# Editing a nanobody against a Deinococcus protein

The target is a predicted transcriptional regulator from Deinococcus, possibly a single domain of it.

Target sequence: MVAKTDKGPTESRVTFGRRLREERQKRQMTLEDLAEASGITWSYIAQVEVGRRNISVDNMHLLAAGVGVPLRELL

Starting nanobody, numbered sequentially along the chain: QWQLVESGGGLVQAGGSLRLSCTASGFVSEIFLMGWYRQTAGNEREWVAFILSSGRALYADSVKGRFTISRDNAKNTVYLQMNSLKPEDTAVYYCAAPARGEIGLSWGQGTPVTVSS

Predicted structure:
Amino acid sequence: MVAKTDKGPTESRVTFGRRLREERQKRQMTLEDLAEASGITWSYIAQVEVGRRNISVDNMHLLAAGVGVPLRELL
Amino acid sequence: QWQLVESGGGLVQAGGSLRLSCTASGFVSEIFLMGWYRQTAGNEREWVAFILSSGRALYADSVKGRFTISRDNAKNTVYLQMNSLKPEDTAVYYCAAPARGEIGLSWGQGTPVTVSS
Repeated sequence: MVAKTDKGPTESRVTFGRRLREERQKRQMTLEDLAEASGITWSYIAQVEVGRRNISVDNMHLLAAGVGVPLRELL
Repeated sequence: QWQLVESGGGLVQAGGSLRLSCTASGFVSEIFLMGWYRQTAGNEREWVAFILSSGRALYADSVKGRFTISRDNAKNTVYLQMNSLKPEDTAVYYCAAPARGEIGLSWGQGTPVTVSS
């Protein structure tokens, strides 16, 4: 039997979302603050933070810049 | 692309004040956030303060109430007014500005601040 692939979020996606939220909260930023700083909508950011989005590398860079850290710190 | 130029660092006695400034020079895309970090020897850079283009300011707990960040959007300049300085504030202070559509952070060269007891 071919195993069913439960493609939940990848470990990297989950790690990125968790670390992004941690850095945002450490700076006391709301989702709306990060939206302003990154140019990405707050509803998209909320989904990214819980690992529900297959986010592009470019968008990961924008969000990392929006919380003021290099992307490598969120991976 | 563009450069961040810090100024205003120096030597000051504990309890004193300094005002740092940082200007983004050259032609840049919109800057939605500017801020300050600091670094002591042997440590990673520590976030100090951010200011958003809306004027909303955010501070690290260690500086809240003593430091004030402000910005002049027409000049692409931020200021960090540092009051009631402590020896623990001794560090190299870096300006950072992540611009929309740009990958990563742009950093200044840093401006050293020494607070003597």

All structures and effects on binding are computed, and none has been tested by experiment.

## L52Q

Nanobody L52, in CDR2, rests against the target's helical residues D33 and E36, and this candidate makes it glutamine. Judged against the parent, here the starting design, L52Q confers diminished predicted binding. No reliable pose emerges, but a polar amide may cover the carbon stems of these acidic side chains less well than leucine. L52 stays.

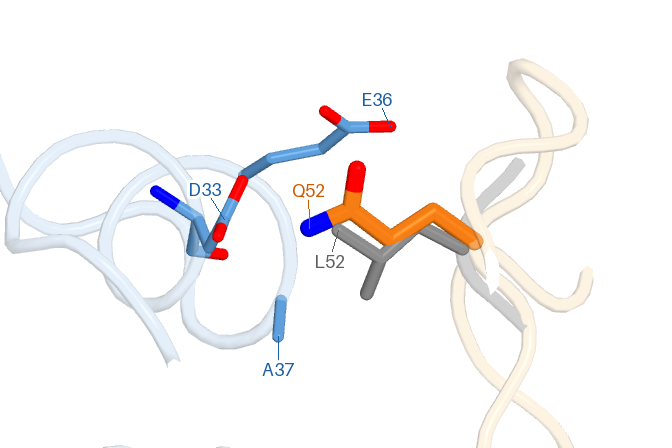
L52Q laid onto the parent's pose, with the old side chain gray, the new one orange, and target D33, E36 and A37 blue. These views use one predicted model apiece and draw its polar contacts as dashes; the text goes by what most predictions agree on, which may be fewer bonds.

## F32L and L105I

Nanobody F32 in CDR1 touches target A37, while L105 in CDR3 meets G68 in a target loop. With leucine at 32 and isoleucine at 105, the predicted consequence for complex formation is a gain. L32 still touches A37, and I105 reaches target V69 as well as G68. The added nonpolar contact may help, although neither edit is tested alone. This candidate becomes the parent.

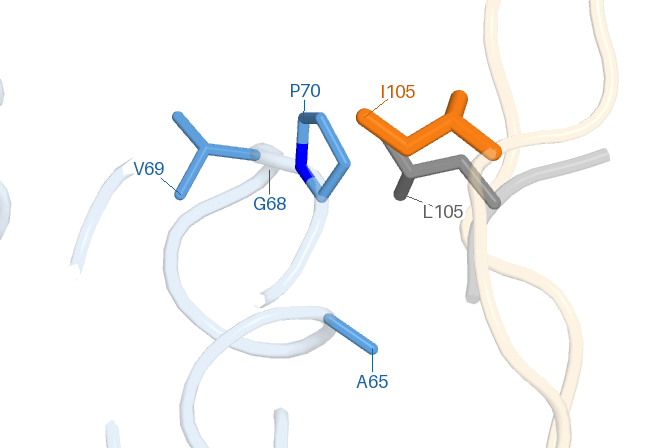
L105I beside target A65, G68, V69 and P70.

## L52N and E102Y

The parent's L52 lies against target D33, E36 and A37, and its E102 in CDR3 grazes target H61. Following L52N and E102Y, the complex is predicted to be far less stable. The model cannot place the nanobody with confidence. Short, polar asparagine plausibly gives up leucine's packing, though the bulky tyrosine may also contribute. Neither edit is kept.

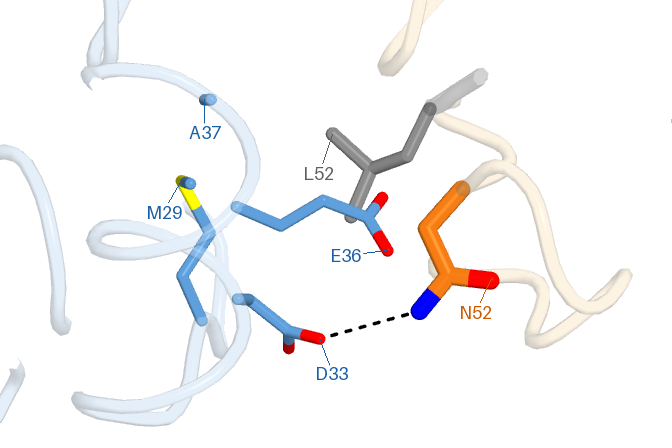
L52N with target M29, D33, E36 and A37.

## F50L

The ring of nanobody F50, in CDR2, spans target R27, V67 and G68. Relative to the parent, F50L is expected to weaken binding. L50 retains only R27, while nanobody I105 picks up target P70. Leucine is hydrophobic but apparently too small to bridge the same surface, and F50 stays.

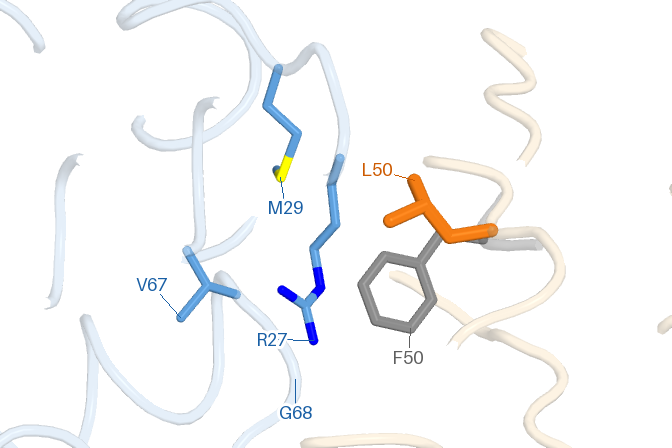
F50L among target R27, M29, V67 and G68.

## L58R and G104A

Nanobody L58 in CDR2 leans on target M29, whereas G104 in CDR3 has no lasting contact. For L58R with G104A, the computed effect on complex formation is a loss.

R58 forms a salt bridge with target D33, touches Q28 and hydrogen-bonds to its backbone, while A104 remains unengaged. Nanobody R56 gains a salt bridge to target E36, and nanobody Y59 a backbone hydrogen bond to Q28. However, nanobody F50 leaves target V67 and G68, and R56 stops packing against D33. The new polar bonds may not repay that lost packing, or alanine may restrict CDR3. The parent is retained.

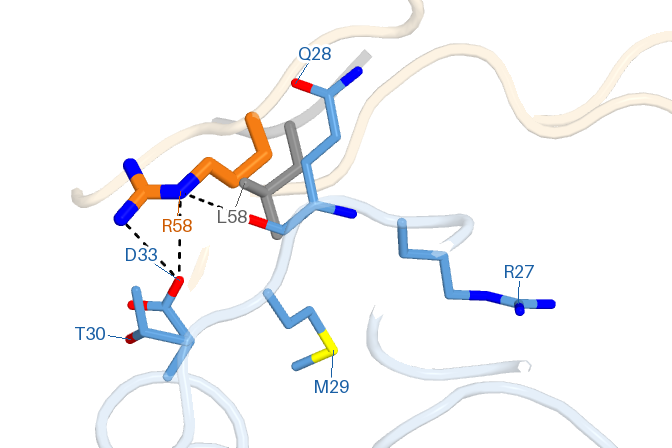
L58R near target Q28, M29 and D33.

## L32H and L52Y

Nanobody L32 and L52 share target A37, with L52 also covering D33 and E36. After their replacement by histidine and tyrosine, respectively, the modeled complex is much less stable. Its geometry is too uncertain to assign contacts. Rigid rings may fit this helix poorly, but their separate effects are unknown. Both edits are dropped.

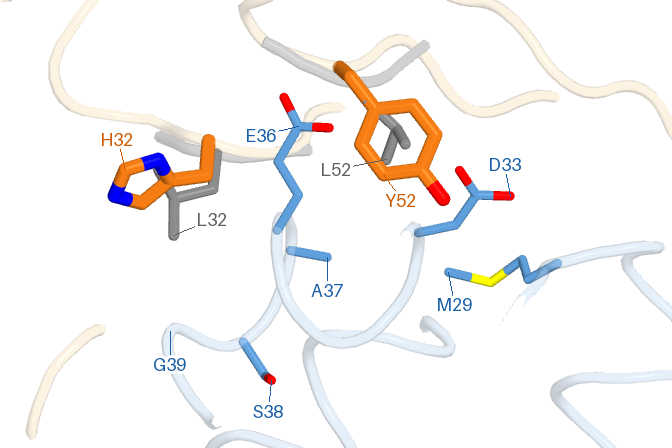
L52Y and L32H along target D33, E36, A37 and S38.

## L52H

Histidine alone now replaces nanobody L52 over target D33, E36 and A37. Compared with the parent, L52H confers greatly diminished predicted binding. No dependable pose results. A flat, polar ring probably matches neither the shape nor the chemistry of the leucine site, and the parent stands.

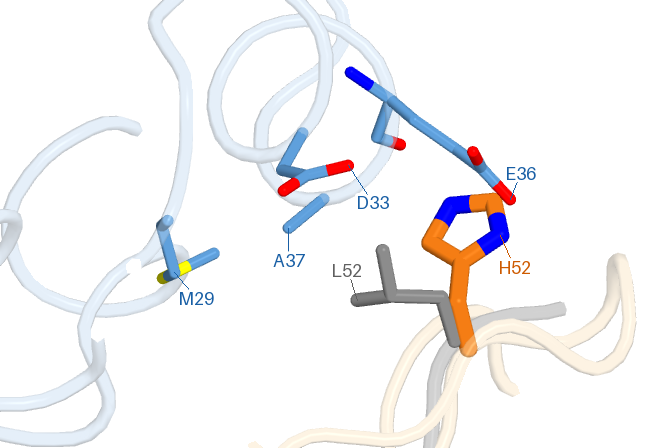
L52H laid onto the parent's pose, with target M29, D33, E36 and A37.

## F50L and L58P

In the nanobody's CDR2, F50 contacts target R27, V67 and G68, and L58 contacts target M29. The expected consequence of F50L with L58P is a large loss in complex formation. The binding arrangement is unresolved. Since F50L alone costs less, proline probably adds damage by constraining the backbone and removing an amide hydrogen. Neither edit carries forward.

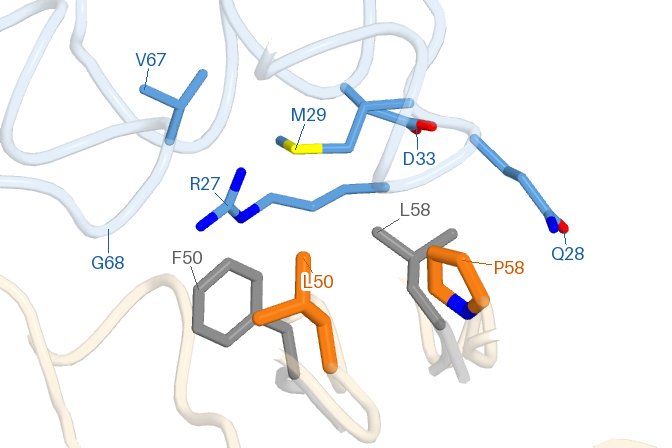
F50L and L58P with target R27, M29, V67 and G68.

## F50V

Valine replaces the nanobody's F50 ring, which covers target R27, V67 and G68. Following F50V, the complex is predicted to be less stable. V50 makes no persistent contact with the target. Together with F50L, this suggests that the position needs reach as well as hydrophobicity, and F50 is retained.

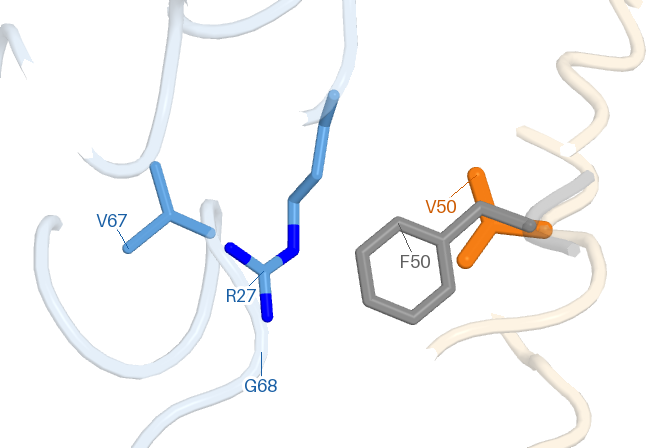
F50V with target R27, V67 and G68.

## L33H and L52Y

Nanobody L33 in CDR1 touches target G66, while L52 sits on target D33, E36 and A37. Judged against the parent, L33H with L52Y sharply reduces computed binding. No trustworthy pose is available. Tyrosine at 52 is a shared suspect with the earlier L32H pairing, although a polar ring at 33 could also be costly. The parent is unchanged.

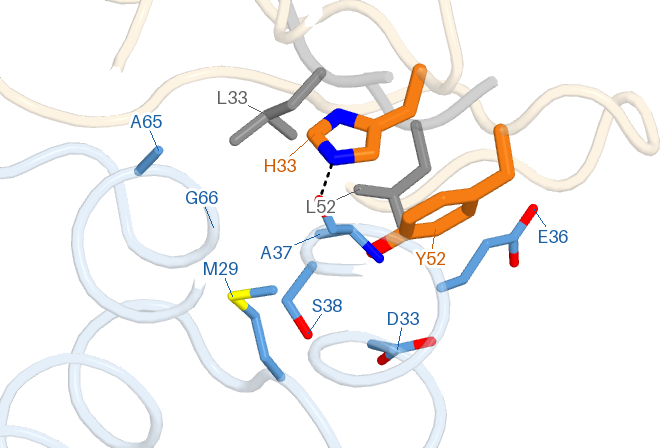
L52Y and L33H near target D33, E36, A37 and G66.

## L52F

Phenylalanine keeps nanobody position 52 nonpolar where leucine meets target D33, E36 and A37. The predicted result for complex formation is a large loss. The model settles on no clear placement. Hydrophobicity alone seems insufficient, perhaps because a ring is too bulky so close to the helix. L52 stays.

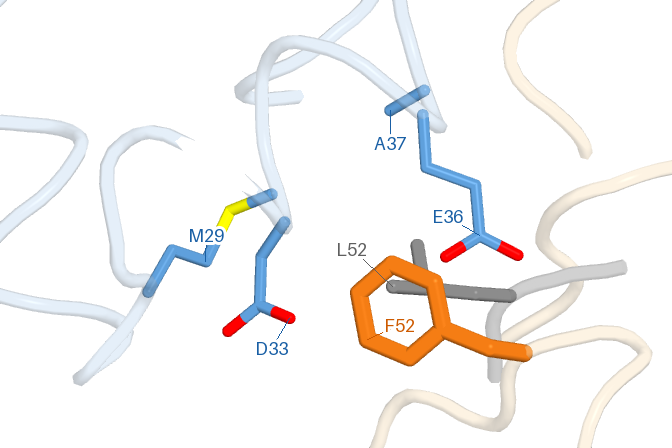
L52F beside target M29, D33, E36 and A37.

## S53K and I103L

Nanobody S53 in CDR2 hydrogen-bonds to target E36, and I103 in CDR3 rests on the target's helical H61. Following S53K and I103L, the modeled complex is more stable. K53 only brushes E36, while L103 keeps H61 and adds target L71. Wider packing could help, as could a positive charge near an acidic patch, but the pair does not separate these effects. This candidate becomes the parent.

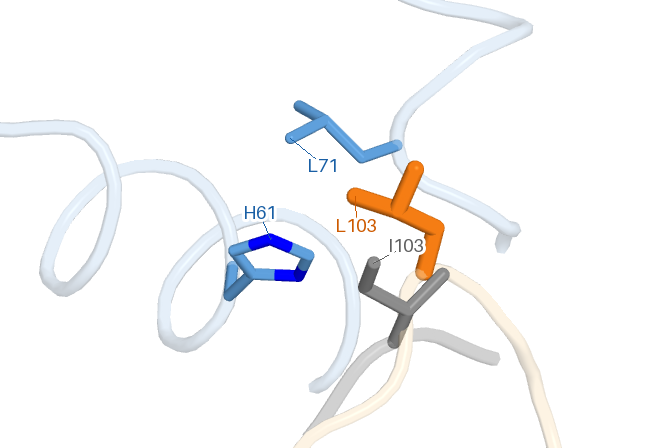
I103L with target H61 and L71.

## L32Y and L52I

Nanobody L32 touches target A37, and L52 touches target D33, E36 and A37. Against the new parent, L32Y with L52I confers much weaker predicted binding. Y32 preserves the A37 contact, but I52 holds only D33. Isoleucine branches closer to the backbone than leucine, which may spoil the fit, though tyrosine could share the blame. Both edits are discarded.

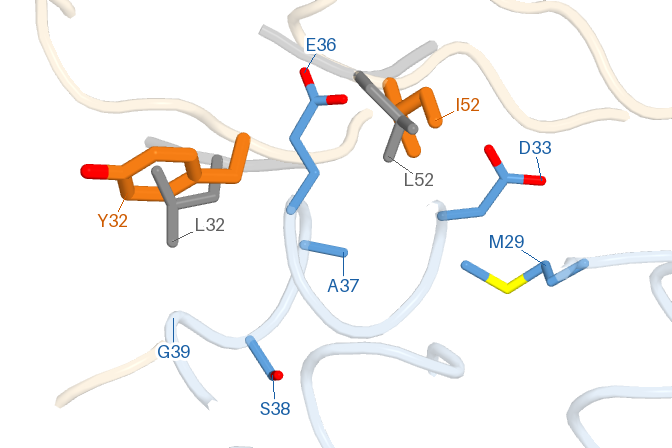
L52I and L32Y along target D33, E36, A37 and S38.

## L32I and L52N

The same two nanobody leucines, both adjoining target A37, become isoleucine at 32 and asparagine at 52. The computed consequence for complex formation is a large loss. The pose is too doubtful to interpret. Both candidates containing N52 fare badly, which points toward lost leucine packing without isolating it. The parent is kept.

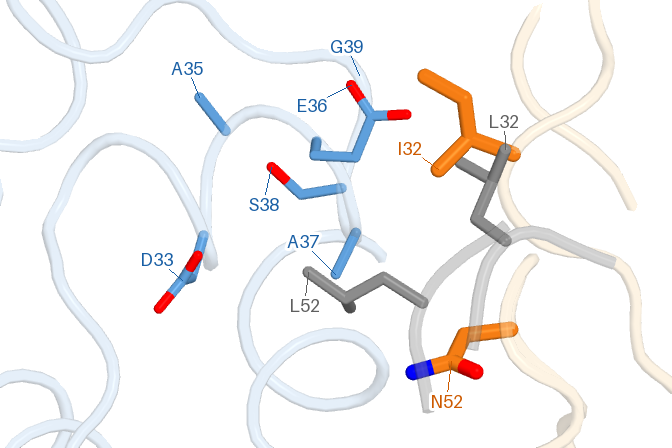
L32I and L52N near target D33, E36, A37 and S38.

## L58I and I105L

In this parent, nanobody L58 only skims target R27, Q28, M29 and D33, while I105 lies on target G68 and V69. With L58I and I105L, the complex is expected to be far less stable.

I58 settles against R27 and M29, and L105 shifts to target A65. In the nanobody framework, Y37 gains contact with G68, but D61 loses its hydrogen bond to Q28. Altered branching may displace the nanobody across these target loops, though either edit could be responsible. Neither is kept.

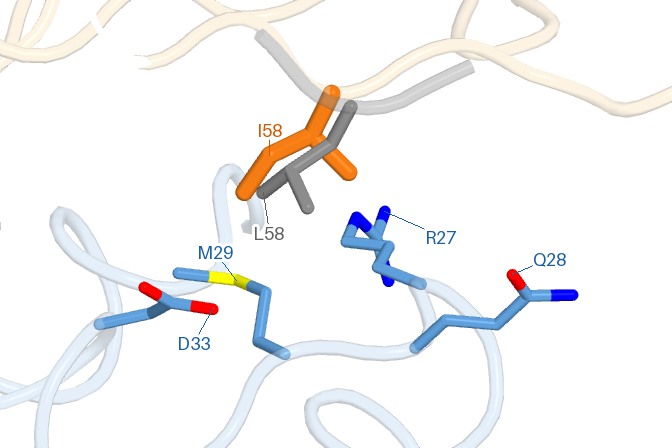
L58I beside target R27, Q28, M29 and D33.

## E102T and L103I

In the nanobody's CDR3, E102 lightly touches target H61, and L103 contacts target H61 and L71. Judged against the parent, E102T with L103I confers essentially no change in predicted binding. T102 has no steady partner, and I103 keeps only H61. The L71 contact may therefore matter little, unless threonine offsets its loss, which cautions against crediting the earlier gain to I103L alone. The parent stands.

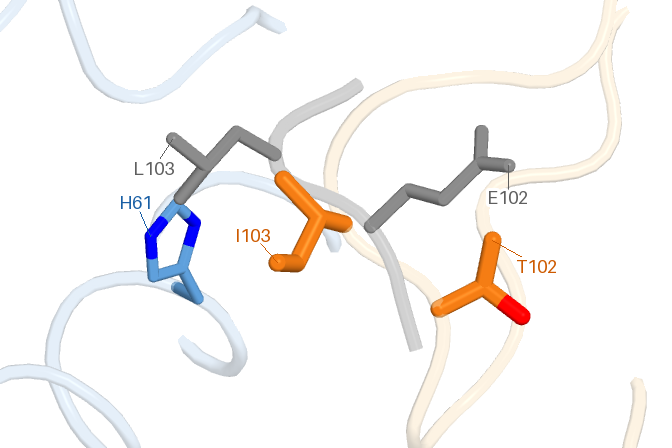
L103I and E102T near target H61, with the parent laid onto the candidate's pose.

## P98A

Nanobody P98 in CDR3 sits against the target's helical A65. For P98A, the predicted effect on complex formation is a gain. A98 keeps that contact and nanobody L103 adds target D58, while F50 loses target G68 and I105 loses target V69. These exchanges do not clearly explain the result, but removing proline's constraint may let the loop settle more favorably. The edit is carried forward.

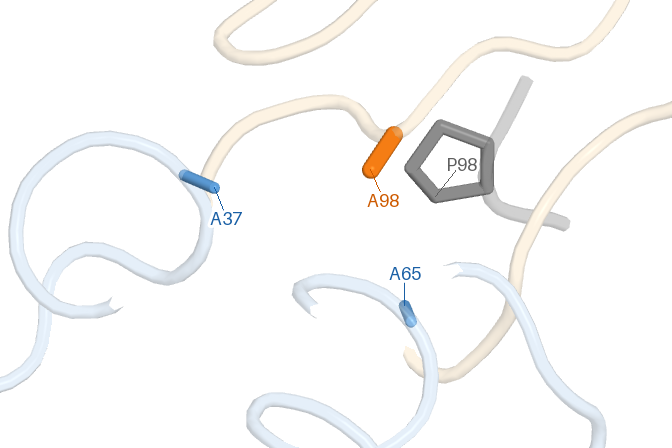
P98A with target A37 and A65.

## F32L, S53K, P98A, I103L and L105I together

The best design in the series carries these five edits. Its predicted binding is far better than that of the start, and its interface is modeled with confidence.

Final sequence: QWQLVESGGGLVQAGGSLRLSCTASGFVSEILLMGWYRQTAGNEREWVAFILKSGRALYADSVKGRFTISRDNAKNTVYLQMNSLKPEDTAVYYCAAAARGELGISWGQGTPVTVSS

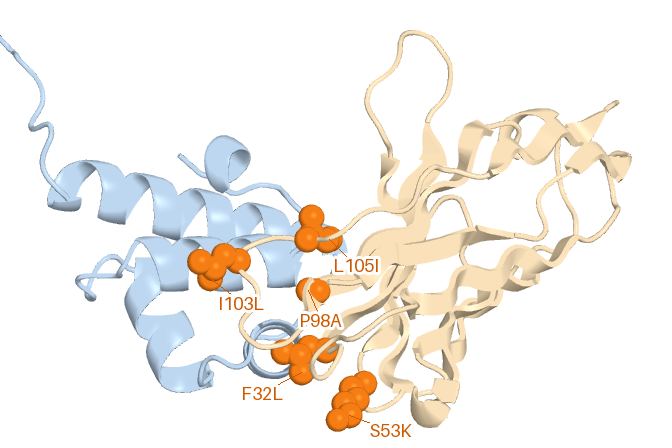
The whole final complex, with the target pale blue, the nanobody pale orange, and side chains that differ from the start as orange spheres.

The predictions favor a closely fitted CDR2, with leucine at 52 against target D33, E36 and A37, and phenylalanine at 50 reaching target R27 and V67. Polar contacts surround this packing: nanobody K53 and S54 hydrogen-bond to target E36, and R56 forms a salt bridge with target D33. In the unedited framework, Y37 and W47 engage target R27, and K64 bonds to target Q28.

In CDR1 and CDR3, the favored design uses aliphatic side chains. Nanobody L32 and L33 share target A37, A98 meets target A65, L103 covers target D58, H61 and L62, and I105 rests on target G68. Among these, only alanine at 98 is supported by a single edit.

The predictions argue against polar or aromatic replacements at nanobody position 52 and smaller side chains at 50. Less certainly, because the evidence comes from paired edits, they also disfavor isoleucine at 52 and arginine, proline or isoleucine at 58. Overall, they favor preserving well-matched nonpolar packing over adding polar bonds at its expense.